# Mutating a minibinder against the flagellar assembly factor FliW

A tryptophan, with its broad indole ring, stands out among the strand residues of the binding site on the bacterial flagellar assembly factor FliW. The site also offers phenylalanines, aliphatic side chains and positively charged arginines. Its partner here is an 86-residue minibinder. All structures and binding effects described are inferred by computation, not observed.

Target sequence: MMVKIETTRFGTLEVTEDKIISMPSGMIGFGEYKRFIIIQHNADSPFFWYQAVDEPGLAFVLTNPNYFMPEYQAPPSVVKRETGWEGDLADSEELELYVTVRIPPDDPENMTANLIGPIVVNNKTMEAVQLVIAKSKYSHRHKILKKE

Starting binder sequence: GLTEKQKEDLGDYIYLILLLLKDDDERIVKIEVELLKEGKYSVLVFVTEYAQNINTGKITIRYFHVKAVYNEKGEAITVGVLQLPN

Predicted structure:
């Protein structure tokens, strides 16, 4: 079933219903927006737009941390506590992770990812939650491009 | 209010957003950021982008709202862009 989604930056998009992600609690600070789609910026880009379905102007820039830190994991106990998802949450193959990124304009080699506020998407249910990971070694300014 | 470091970090988030939105034949020549609203753990800013077409030299000006939310340590958790309709 195709759904039309209005966006300020991409016009009207048509997607199948199974691409719509449900976020019952929304993004932190944006809790009234509960339905999202992920749009790759372009075919060669590591960046994605996380577009609100119900607000055409609202989006977030994300990347998949697996590109630079394949061992990165949302702790299963935090995921279960925040979502109540059942089953084997330790098997993260069905969970996709996304994080925000910043780039200093005069020093792009110091690009960093924010590892303390990931979005966790359950690919079976198409539900997502944004976590706040406290009391961990993860940084809100993790360098993506390592210097020698 | 935001620390100087938080202002720099917000600027860096805004810069990436604008890089992904600009046309391929443009370069960003100026970004202005104006505080619209400040909460205990959040800020809303008005962003003006000046982009120059590299072939014609024409300047295009674009406007955005950006909202950032922080934890109690001042670390950014969420940065969202609200592109304003024309």
């Amino acid at each position: 079933m195709m759904v039309k989604i209005e966006t300020t930056r991409f016009g009207t998009l048509e997607v199948t219903e199974d691409k719509i992600i449900s976020m019952p609690s929304g993004m932190i600070g944006f809790g009234e927006y509960k339905r999202f789609i992920i749009i790759q910026h372009n075919a060669d880009s590591p960046f994605f737009w996380y577009q609100a379905v119900d607000e055409p102007g609202l989006a977030f820039v994300l990347t998949n941390p697996n590109y630079f830190m394949p061992e990165y994991q949302a702790p299963p106990s935090v995921v279960k506590r925040e979502t109540g998802w059942e089953g084997d949450l330790a098997d993260s193959e069905e969970l996709e992770l996304y994080v925000t990124v910043r780039i200093p304009p005069d020093d792009p080699e110091n690009m960093t990812a924010n590892l303390i506020g990931p979005i966790v998407v359950n690919n079976k249910t198409m539900e997502a939650v944004q976590l706040v990971i406290a009391k961990s070694k993860y940084s809100h300014r993790h360098k993506i491009l390592k210097k020698e | 209010g935001l620390t100087e470091k938080q202002k720099e970090d917000l600027g860096d988030y805004i810069y990436l957003i604008l890089l992904l939105l600009k046309d391929d034949d443009e370069r960003i020549v100026k970004i202005e950021v104006e505080l619209l609203k400040e909460g205990k753990y959040s800020v809303l800013v008005f962003v003006t982008e000046y982009a120059q077409n590299i072939n014609t030299g024409k300047i295009t000006i674009r406007y955005f709202h950006v909202k950032a939310v922080y934890n109690e340590k001042g670390e950014a958790i969420t940065v969202g862009v609200l592109q304003l309709p024309n």

The binder's first helix lies across target Trp49, Phe47 and Val61 and reaches target Arg102 and Arg141. Its fourth strand makes backbone hydrogen bonds with target Gly57 and Ala59. Each mutant is made from the template, meaning the best design so far, and compared with it.

## Leu21 to Ala

Binder Leu21, in the first helix, rests against target Arg9 and Trp49. The alanine mutant is predicted to associate far less readily than the template.

Ala21 has no lasting contact, and the salt bridge from binder Asp9 to target Arg102 disappears. In this sequence background, shortening the side chain seems to unsettle the helix. The starting design remains the template.

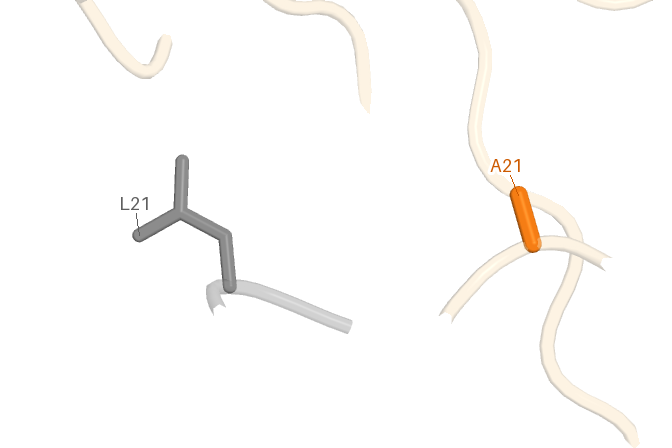
Leu21 to Ala, with the old binder overlaid on the new pose: the old side chain is gray and the new one orange, while target residues, otherwise blue, are too distant to appear. Here and below, any dashes link polar atoms that lie close in one sampled model; only those that persist from model to model count as bonds in the text.

## Leu16 to Pro

Binder Leu16, in the same helix, sits among target Phe47, Val61, Val101 and Ile103. The proline mutant's affinity is estimated to be far lower than the template's.

Pro16 does not engage this patch. Proline lacks both leucine's reach and the amide hydrogen that a helix uses, so packing and helical geometry probably suffer together.

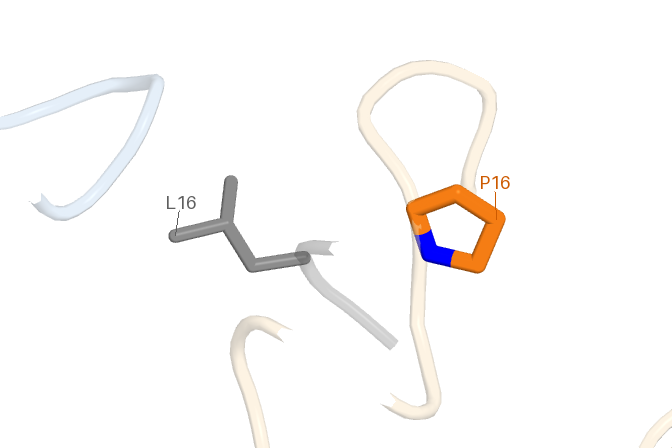
Leu16 to Pro, with the old binder overlaid on the new pose and no target residue near enough to draw.

## Ala76 to Thr

Binder Ala76, in the loop before the fourth strand, hydrogen-bonds through its backbone to target Asn114. Once threonine is in place, the binder is predicted to bind much more tightly.

The backbone bond persists. Elsewhere, binder Glu8 gains a salt bridge to target Arg141, and binder Arg62 approaches the like-charged target Arg9. The local contacts do not explain the gain, although a branched side chain might stiffen the loop. This mutant becomes the template.

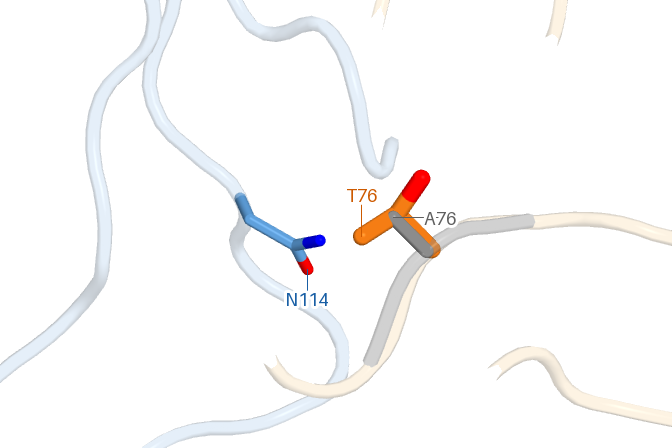
Ala76 to Thr, beside target Asn114.

## Lys67 to Trp

Binder Lys67, in the third strand, hydrogen-bonds to the backbone of target Gly29 and lies against target Phe30. With the template as the baseline, tryptophan sharply lowers predicted affinity.

No reliable arrangement of the complex emerges. A rigid indole probably cannot follow the path of the slender lysine to the target backbone.

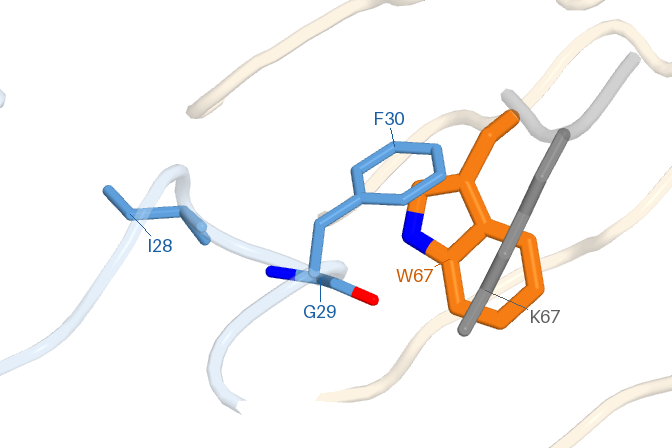
Lys67 to Trp, with target Ile28, Gly29 and Phe30.

## Leu20 to Tyr

Binder Leu20, in the first helix, nestles among target His41, Phe47, Trp49 and Val61, with a backbone hydrogen bond to that histidine. The tyrosine mutant is expected to associate far less readily than the template.

Tyr20 leaves this pocket and touches target Pro105 instead. Its long, hydroxyl-tipped ring is probably a poor match for the space that leucine fills.

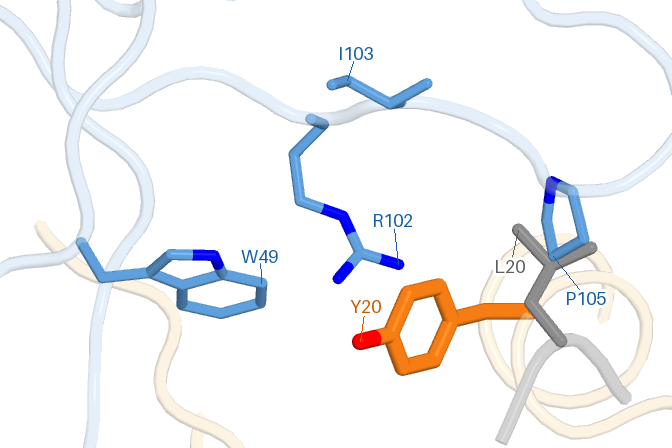
Leu20 to Tyr, with the old binder overlaid on the new pose, near target Trp49, Arg102, Ile103 and Pro105.

## Lys5 to Glu and Leu82 to Lys

Binder Lys5, early in the first helix, lies against the like-charged target Arg141. Binder Leu82, in the fourth strand, touches target Glu55, Gly57 and Leu58. The double mutant's affinity is estimated to be close to the template's.

Glu5 hydrogen-bonds to target His140 and still touches the arginine. Lys82 forms a salt bridge with target Glu55 but loses target Leu58. Gains and losses may cancel, and neither mutation is carried forward from this mutant.

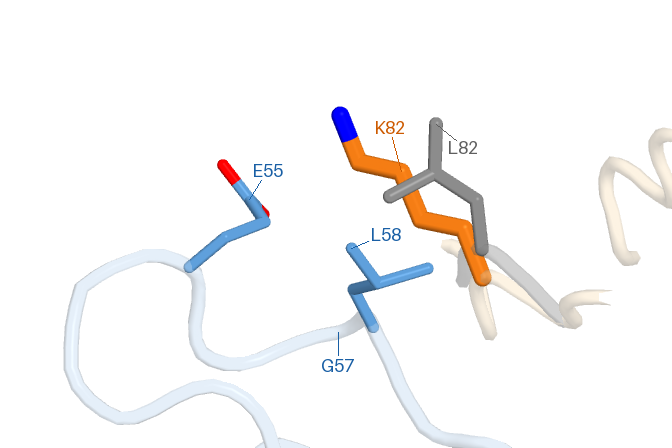
Leu82 to Lys, with target Glu55, Gly57 and Leu58.

## Leu20 to Phe and Gln83 to Glu

Binder Leu20 fills the pocket beside target Trp49. Binder Gln83, in the fourth strand, touches target Thr8 and Arg9 and pairs with the backbone of target Gly57. Once both mutations are made, the modelled binder holds the target much more loosely.

Phe20 keeps the pocket contacts but loses the hydrogen bond to target His41. Glu83 adds a hydrogen bond to target Thr8 and a salt bridge to target Arg9. These contacts do not readily explain the loss. The ring may strain the fit, but neither mutation is isolated.

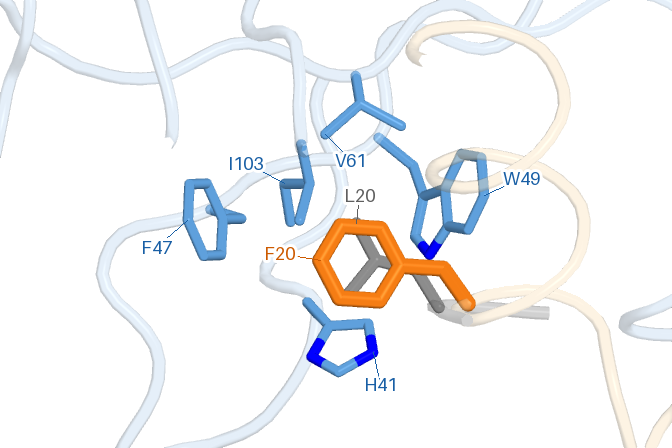
Leu20 to Phe, among target His41, Phe47, Trp49, Val61 and Ile103.

## Leu82 to Lys

Binder Leu82, which contacts target Glu55, Gly57 and Leu58, now changes alone. Relative to the template, lysine greatly lowers computed affinity.

The binder shifts. Lys82 hydrogen-bonds to target Tyr33 and touches target Glu55 without a salt bridge, while binder Glu8 and Asp9 lose their bridges to target Arg141 and Arg102, respectively. Leucine's nonpolar packing probably helps seat the strand. Because the same mutation is neutral alongside Lys5 to Glu, that glutamate appears to compensate.

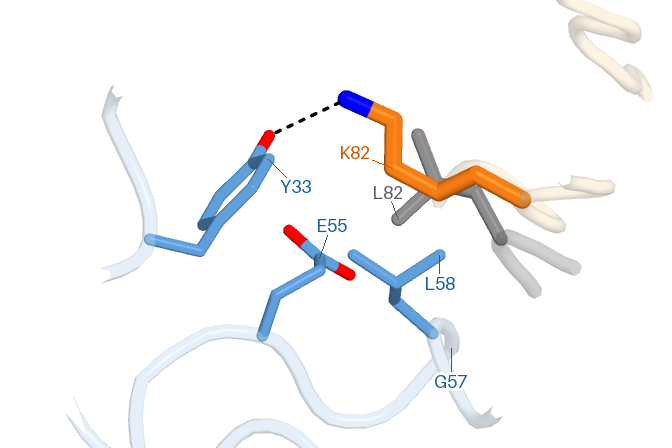
Leu82 to Lys, with target Tyr33, Glu55, Gly57 and Leu58.

## Lys22 to Glu

Binder Lys22, in the loop after the first helix, only grazes target Arg9. The glutamate mutant is predicted to associate about as readily as the template.

Glu22 is just as peripheral, so the charge reversal probably counts for little. The template keeps its lysine.

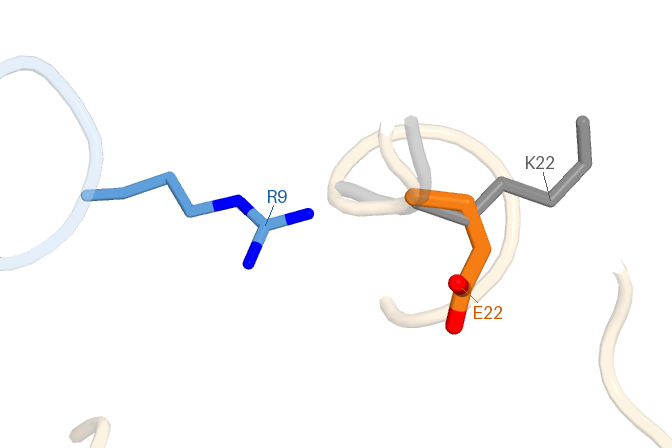
Lys22 to Glu, near target Arg9.

## Asp9 to Asn

Binder Asp9, in the first helix, forms salt bridges with target Arg102 and Arg141. The asparagine mutant's estimated affinity falls far below the template's.

Asn9 finds no stable partner, the binder moves, and binder Glu8 also parts from target Arg141. Asparagine has nearly the shape of aspartate, which points to the negative charge as the feature that matters.

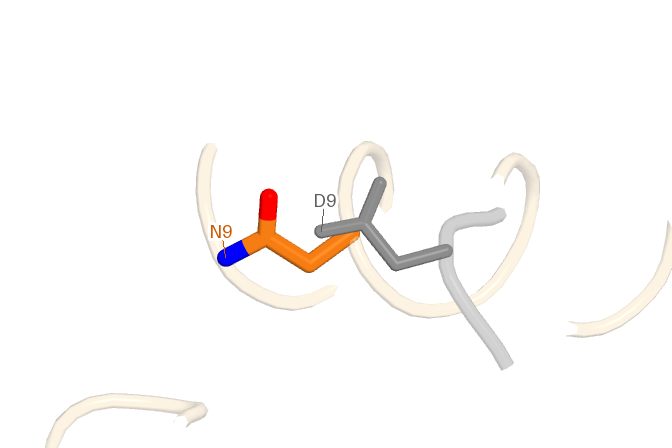
Asp9 to Asn, with the old binder overlaid on the new pose and no target residue within drawing range.

## Glu8 to Tyr and Asp12 to Leu

In the first helix, binder Glu8 pairs with target Arg141, while binder Asp12 pairs with target Arg102 and touches target Ile103 and Pro104. With both replaced, the binder is expected to bind much more loosely.

The complex cannot be modelled with confidence. Removing acids that face arginines is a plausible cause, though each mutation's share is unknown.

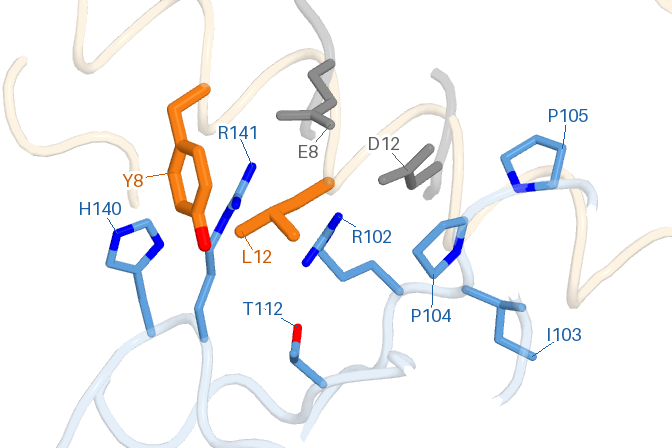
Glu8 to Tyr and Asp12 to Leu, overlaid on the earlier pose, with target residues including Arg102, Ile103, Pro104 and Arg141.

## Leu20 to Glu and Glu75 to Met

Binder Leu20 occupies the pocket at target Trp49, and binder Glu75, in a loop, leans on target Ile116 and His140. Taking the template as the baseline, the pair greatly reduces predicted affinity.

The binder's placement becomes uncertain. Burying a carboxylate in a largely nonpolar pocket is likely to be costly, but Met75 may contribute too.

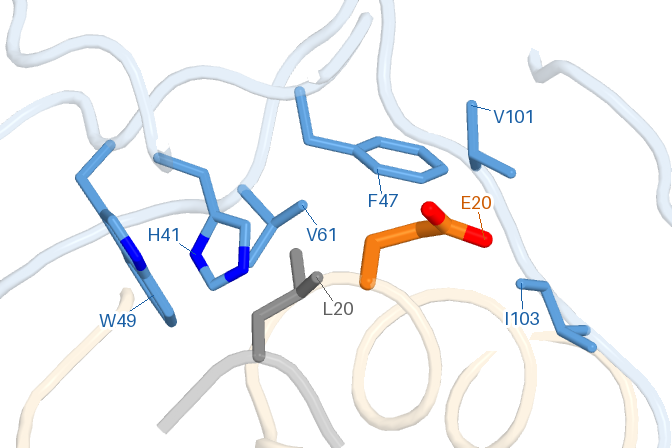
Leu20 to Glu, overlaid on the earlier pose, with target residues including His41, Phe47, Trp49 and Val61.

## Asp12 to Tyr and Ile77 to Thr

Binder Asp12 bridges to target Arg102. Binder Ile77, in the fourth strand, fits against target Ile28, Ile116 and Val132. This mutant is predicted to associate much less readily than the template.

No dependable binding geometry is found. One mutation removes a charge and the other removes nonpolar surface, so either could be responsible.

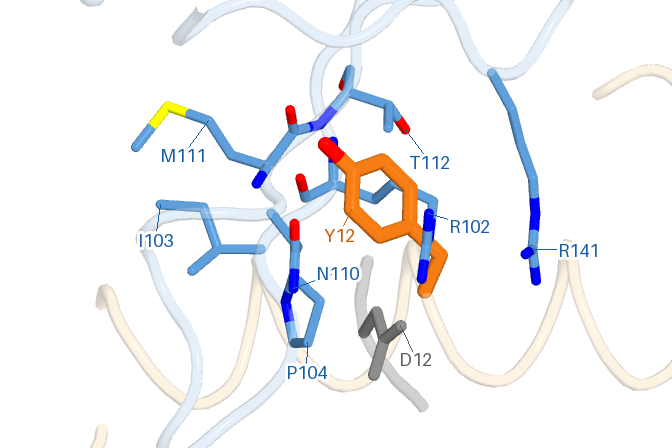
Asp12 to Tyr, overlaid on the earlier pose, with target residues including Arg102, Ile103, Pro104 and Arg141.

## Leu20 to Tyr and Val69 to Leu

Binder Leu20 contacts target Trp49 and its neighbors, and binder Val69, in the third strand, touches target Ile28. The double mutant's affinity is estimated to be much lower than the template's.

Its contacts cannot be assigned reliably. Tyr20 is already unfavorable alone and could account for the loss. Leu69 evidently offers no rescue.

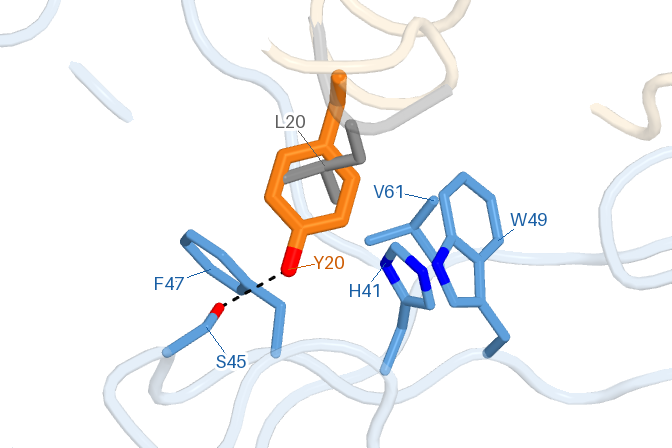
Leu20 to Tyr, with target His41, Ser45, Phe47, Trp49 and Val61.

## Ile17 to Met and Arg62 to Gln

Binder Ile17, in the first helix, brushes target Trp49 and Val61. Binder Arg62, in the third strand, sits near the like-charged target Arg9. With both mutations in place, the binder is predicted to bind about as before.

Met17 settles against target Val61, and Gln62 hydrogen-bonds to target Arg9. These contacts look favorable but bring no clear gain, and the template is unchanged.

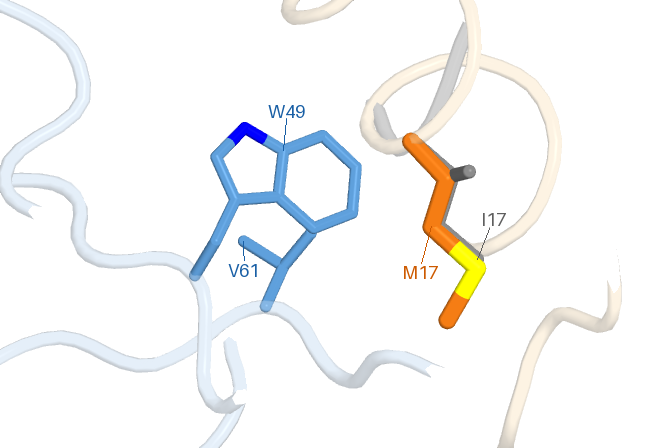
Ile17 to Met, beside target Trp49 and Val61.

## Tyr13 to Ile

Binder Tyr13, in the first helix, lies on target Val101 and Arg102. Compared with the template, isoleucine lowers computed affinity steeply.

Ile13 makes no persistent contact, the binder shifts, and binder Asp9 loses its bridge to target Arg102. The ring probably supplies reach and a flat surface that isoleucine cannot match.

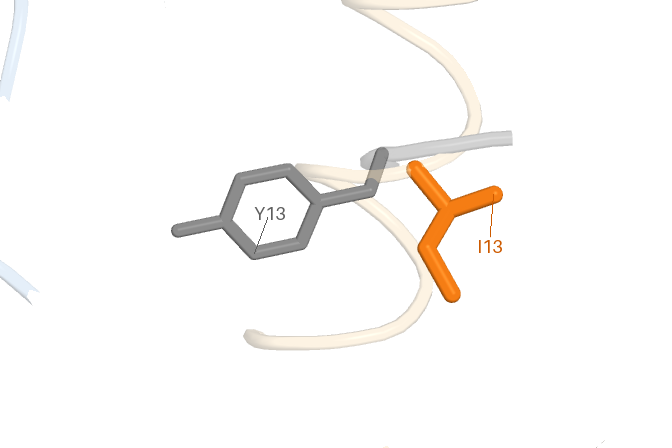
Tyr13 to Ile, with the old binder overlaid on the new pose and no target residue close enough to show.

## Lys5 to Glu and Leu21 to Ala

Binder Lys5 lies against target Arg141. In this template, binder Leu21 touches target Trp49 and Arg9 and makes a backbone hydrogen bond to the latter. The double mutant is predicted to associate more readily than the template.

Glu5 hydrogen-bonds to target His140 and Ala21 still touches target Trp49, although binder Val69 loses target Ile28. Relief of charge repulsion may help, consistent with the compensation seen for binder Lys82. Ala21 fares badly in the starting design, but binder Thr76 and Glu5 are both present now, so its effect may depend on context. Neither mutation can take sole credit, and both enter the template.

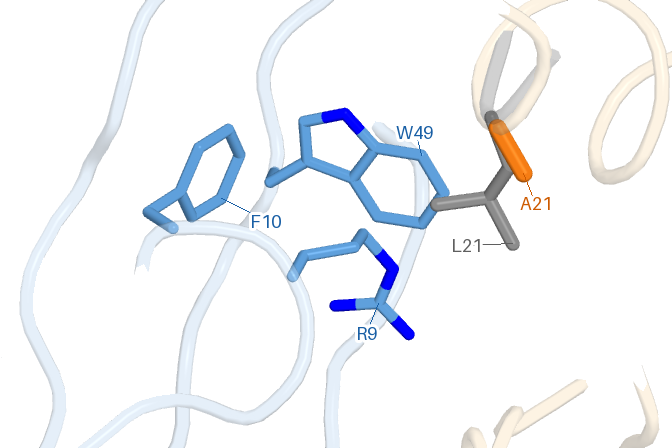
Leu21 to Ala, with target Arg9, Phe10 and Trp49.

## Asp9 to Leu and Leu16 to Arg

Binder Asp9 bridges target Arg102 and Arg141, while binder Leu16 covers target Phe47, Val61, Val101 and Ile103. With the new template as the baseline, the pair greatly lowers predicted affinity.

The binder is displaced. Leu9 has no regular partner, and Arg16 abandons the nonpolar patch for target Pro104 and a salt bridge to target Asp106. Each new side chain seems chemically mismatched to its original surroundings.

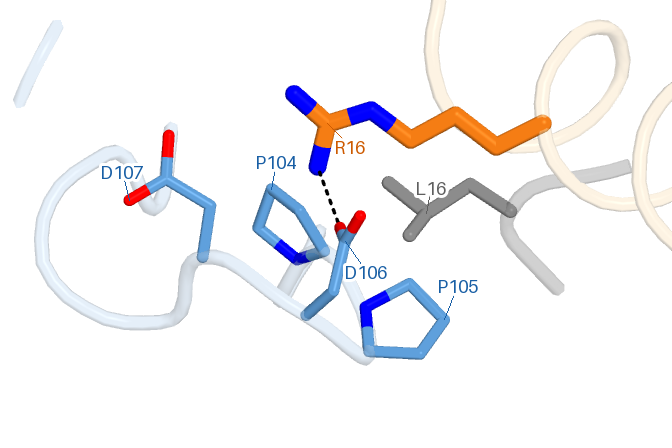
Leu16 to Arg, with the old binder overlaid on the new pose, near target Pro104, Pro105, Asp106 and Asp107.

## Thr76 to Tyr and Gln83 to Glu

Binder Thr76 bonds through its backbone to target Asn114. Binder Gln83 touches target Thr8 and pairs with the backbone of target Gly57. Once both are replaced, the binder is expected to bind far more loosely.

No trustworthy model of the complex results. Tyrosine may crowd the loop, but Glu83 also appears in an earlier unfavorable pair, so the cause is unresolved.

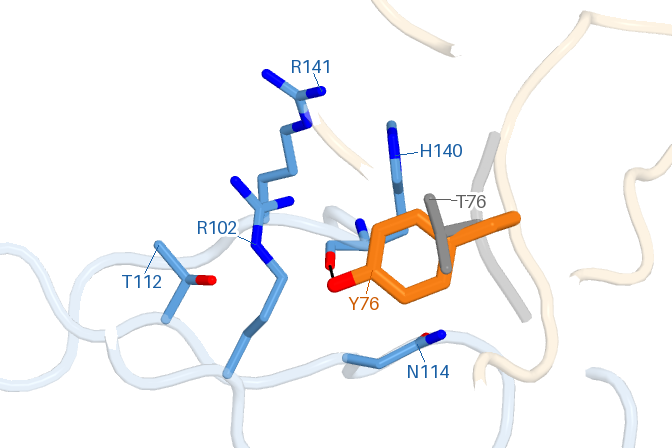
Thr76 to Tyr, with target Arg102, Thr112, Asn114, His140 and Arg141.

## What FliW asks of a binder

The best design carries Lys5 to Glu, Leu21 to Ala and Ala76 to Thr. It is predicted to bind far better than the starting design, with a confidently modelled interface.

Final binder sequence: GLTEEQKEDLGDYIYLILLLAKDDDERIVKIEVELLKEGKYSVLVFVTEYAQNINTGKITIRYFHVKAVYNEKGETITVGVLQLPN

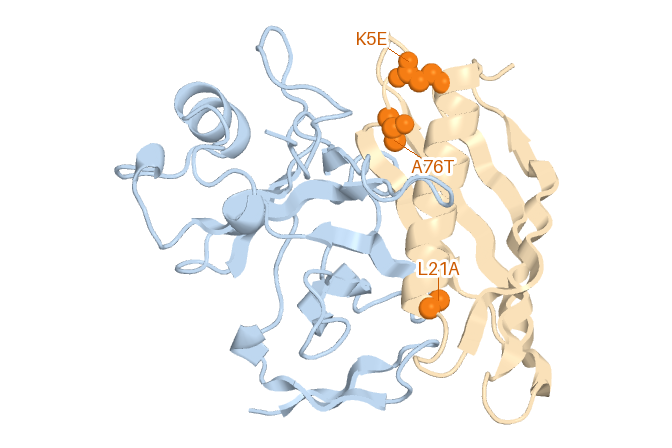
The whole final complex, with the target pale blue, the binder pale orange and the side chains that differ from the start as orange spheres.

The predictions favor a first helix that begins acidic and continues nonpolar. Binder Glu5, Glu8, Asp9 and Asp12 face target Arg102, His140 and Arg141, with the clearest need for charge at position 9. Binder Tyr13 then supplies a ring against target Val101 and Arg102, and binder Leu16 and Leu20 fill the surface around target Phe47, Trp49 and Val61. Alanine serves at binder position 21 when Glu5 and Thr76 accompany it.

Beyond the helix, the predictions favor threonine at binder position 76, a slender lysine at 67 and leucine at 82. The best design also keeps the packing of binder Ile77 and Thr78 and the backbone pairing of binder Val81 and Gln83, although no mutant isolates their contributions.

The predictions disfavor neutralizing the helix's acids, placing proline at binder position 16, or putting bulky rings at 20 and 67. Charges at binder positions 16 and 20 also look best avoided, though that evidence comes only from double mutants.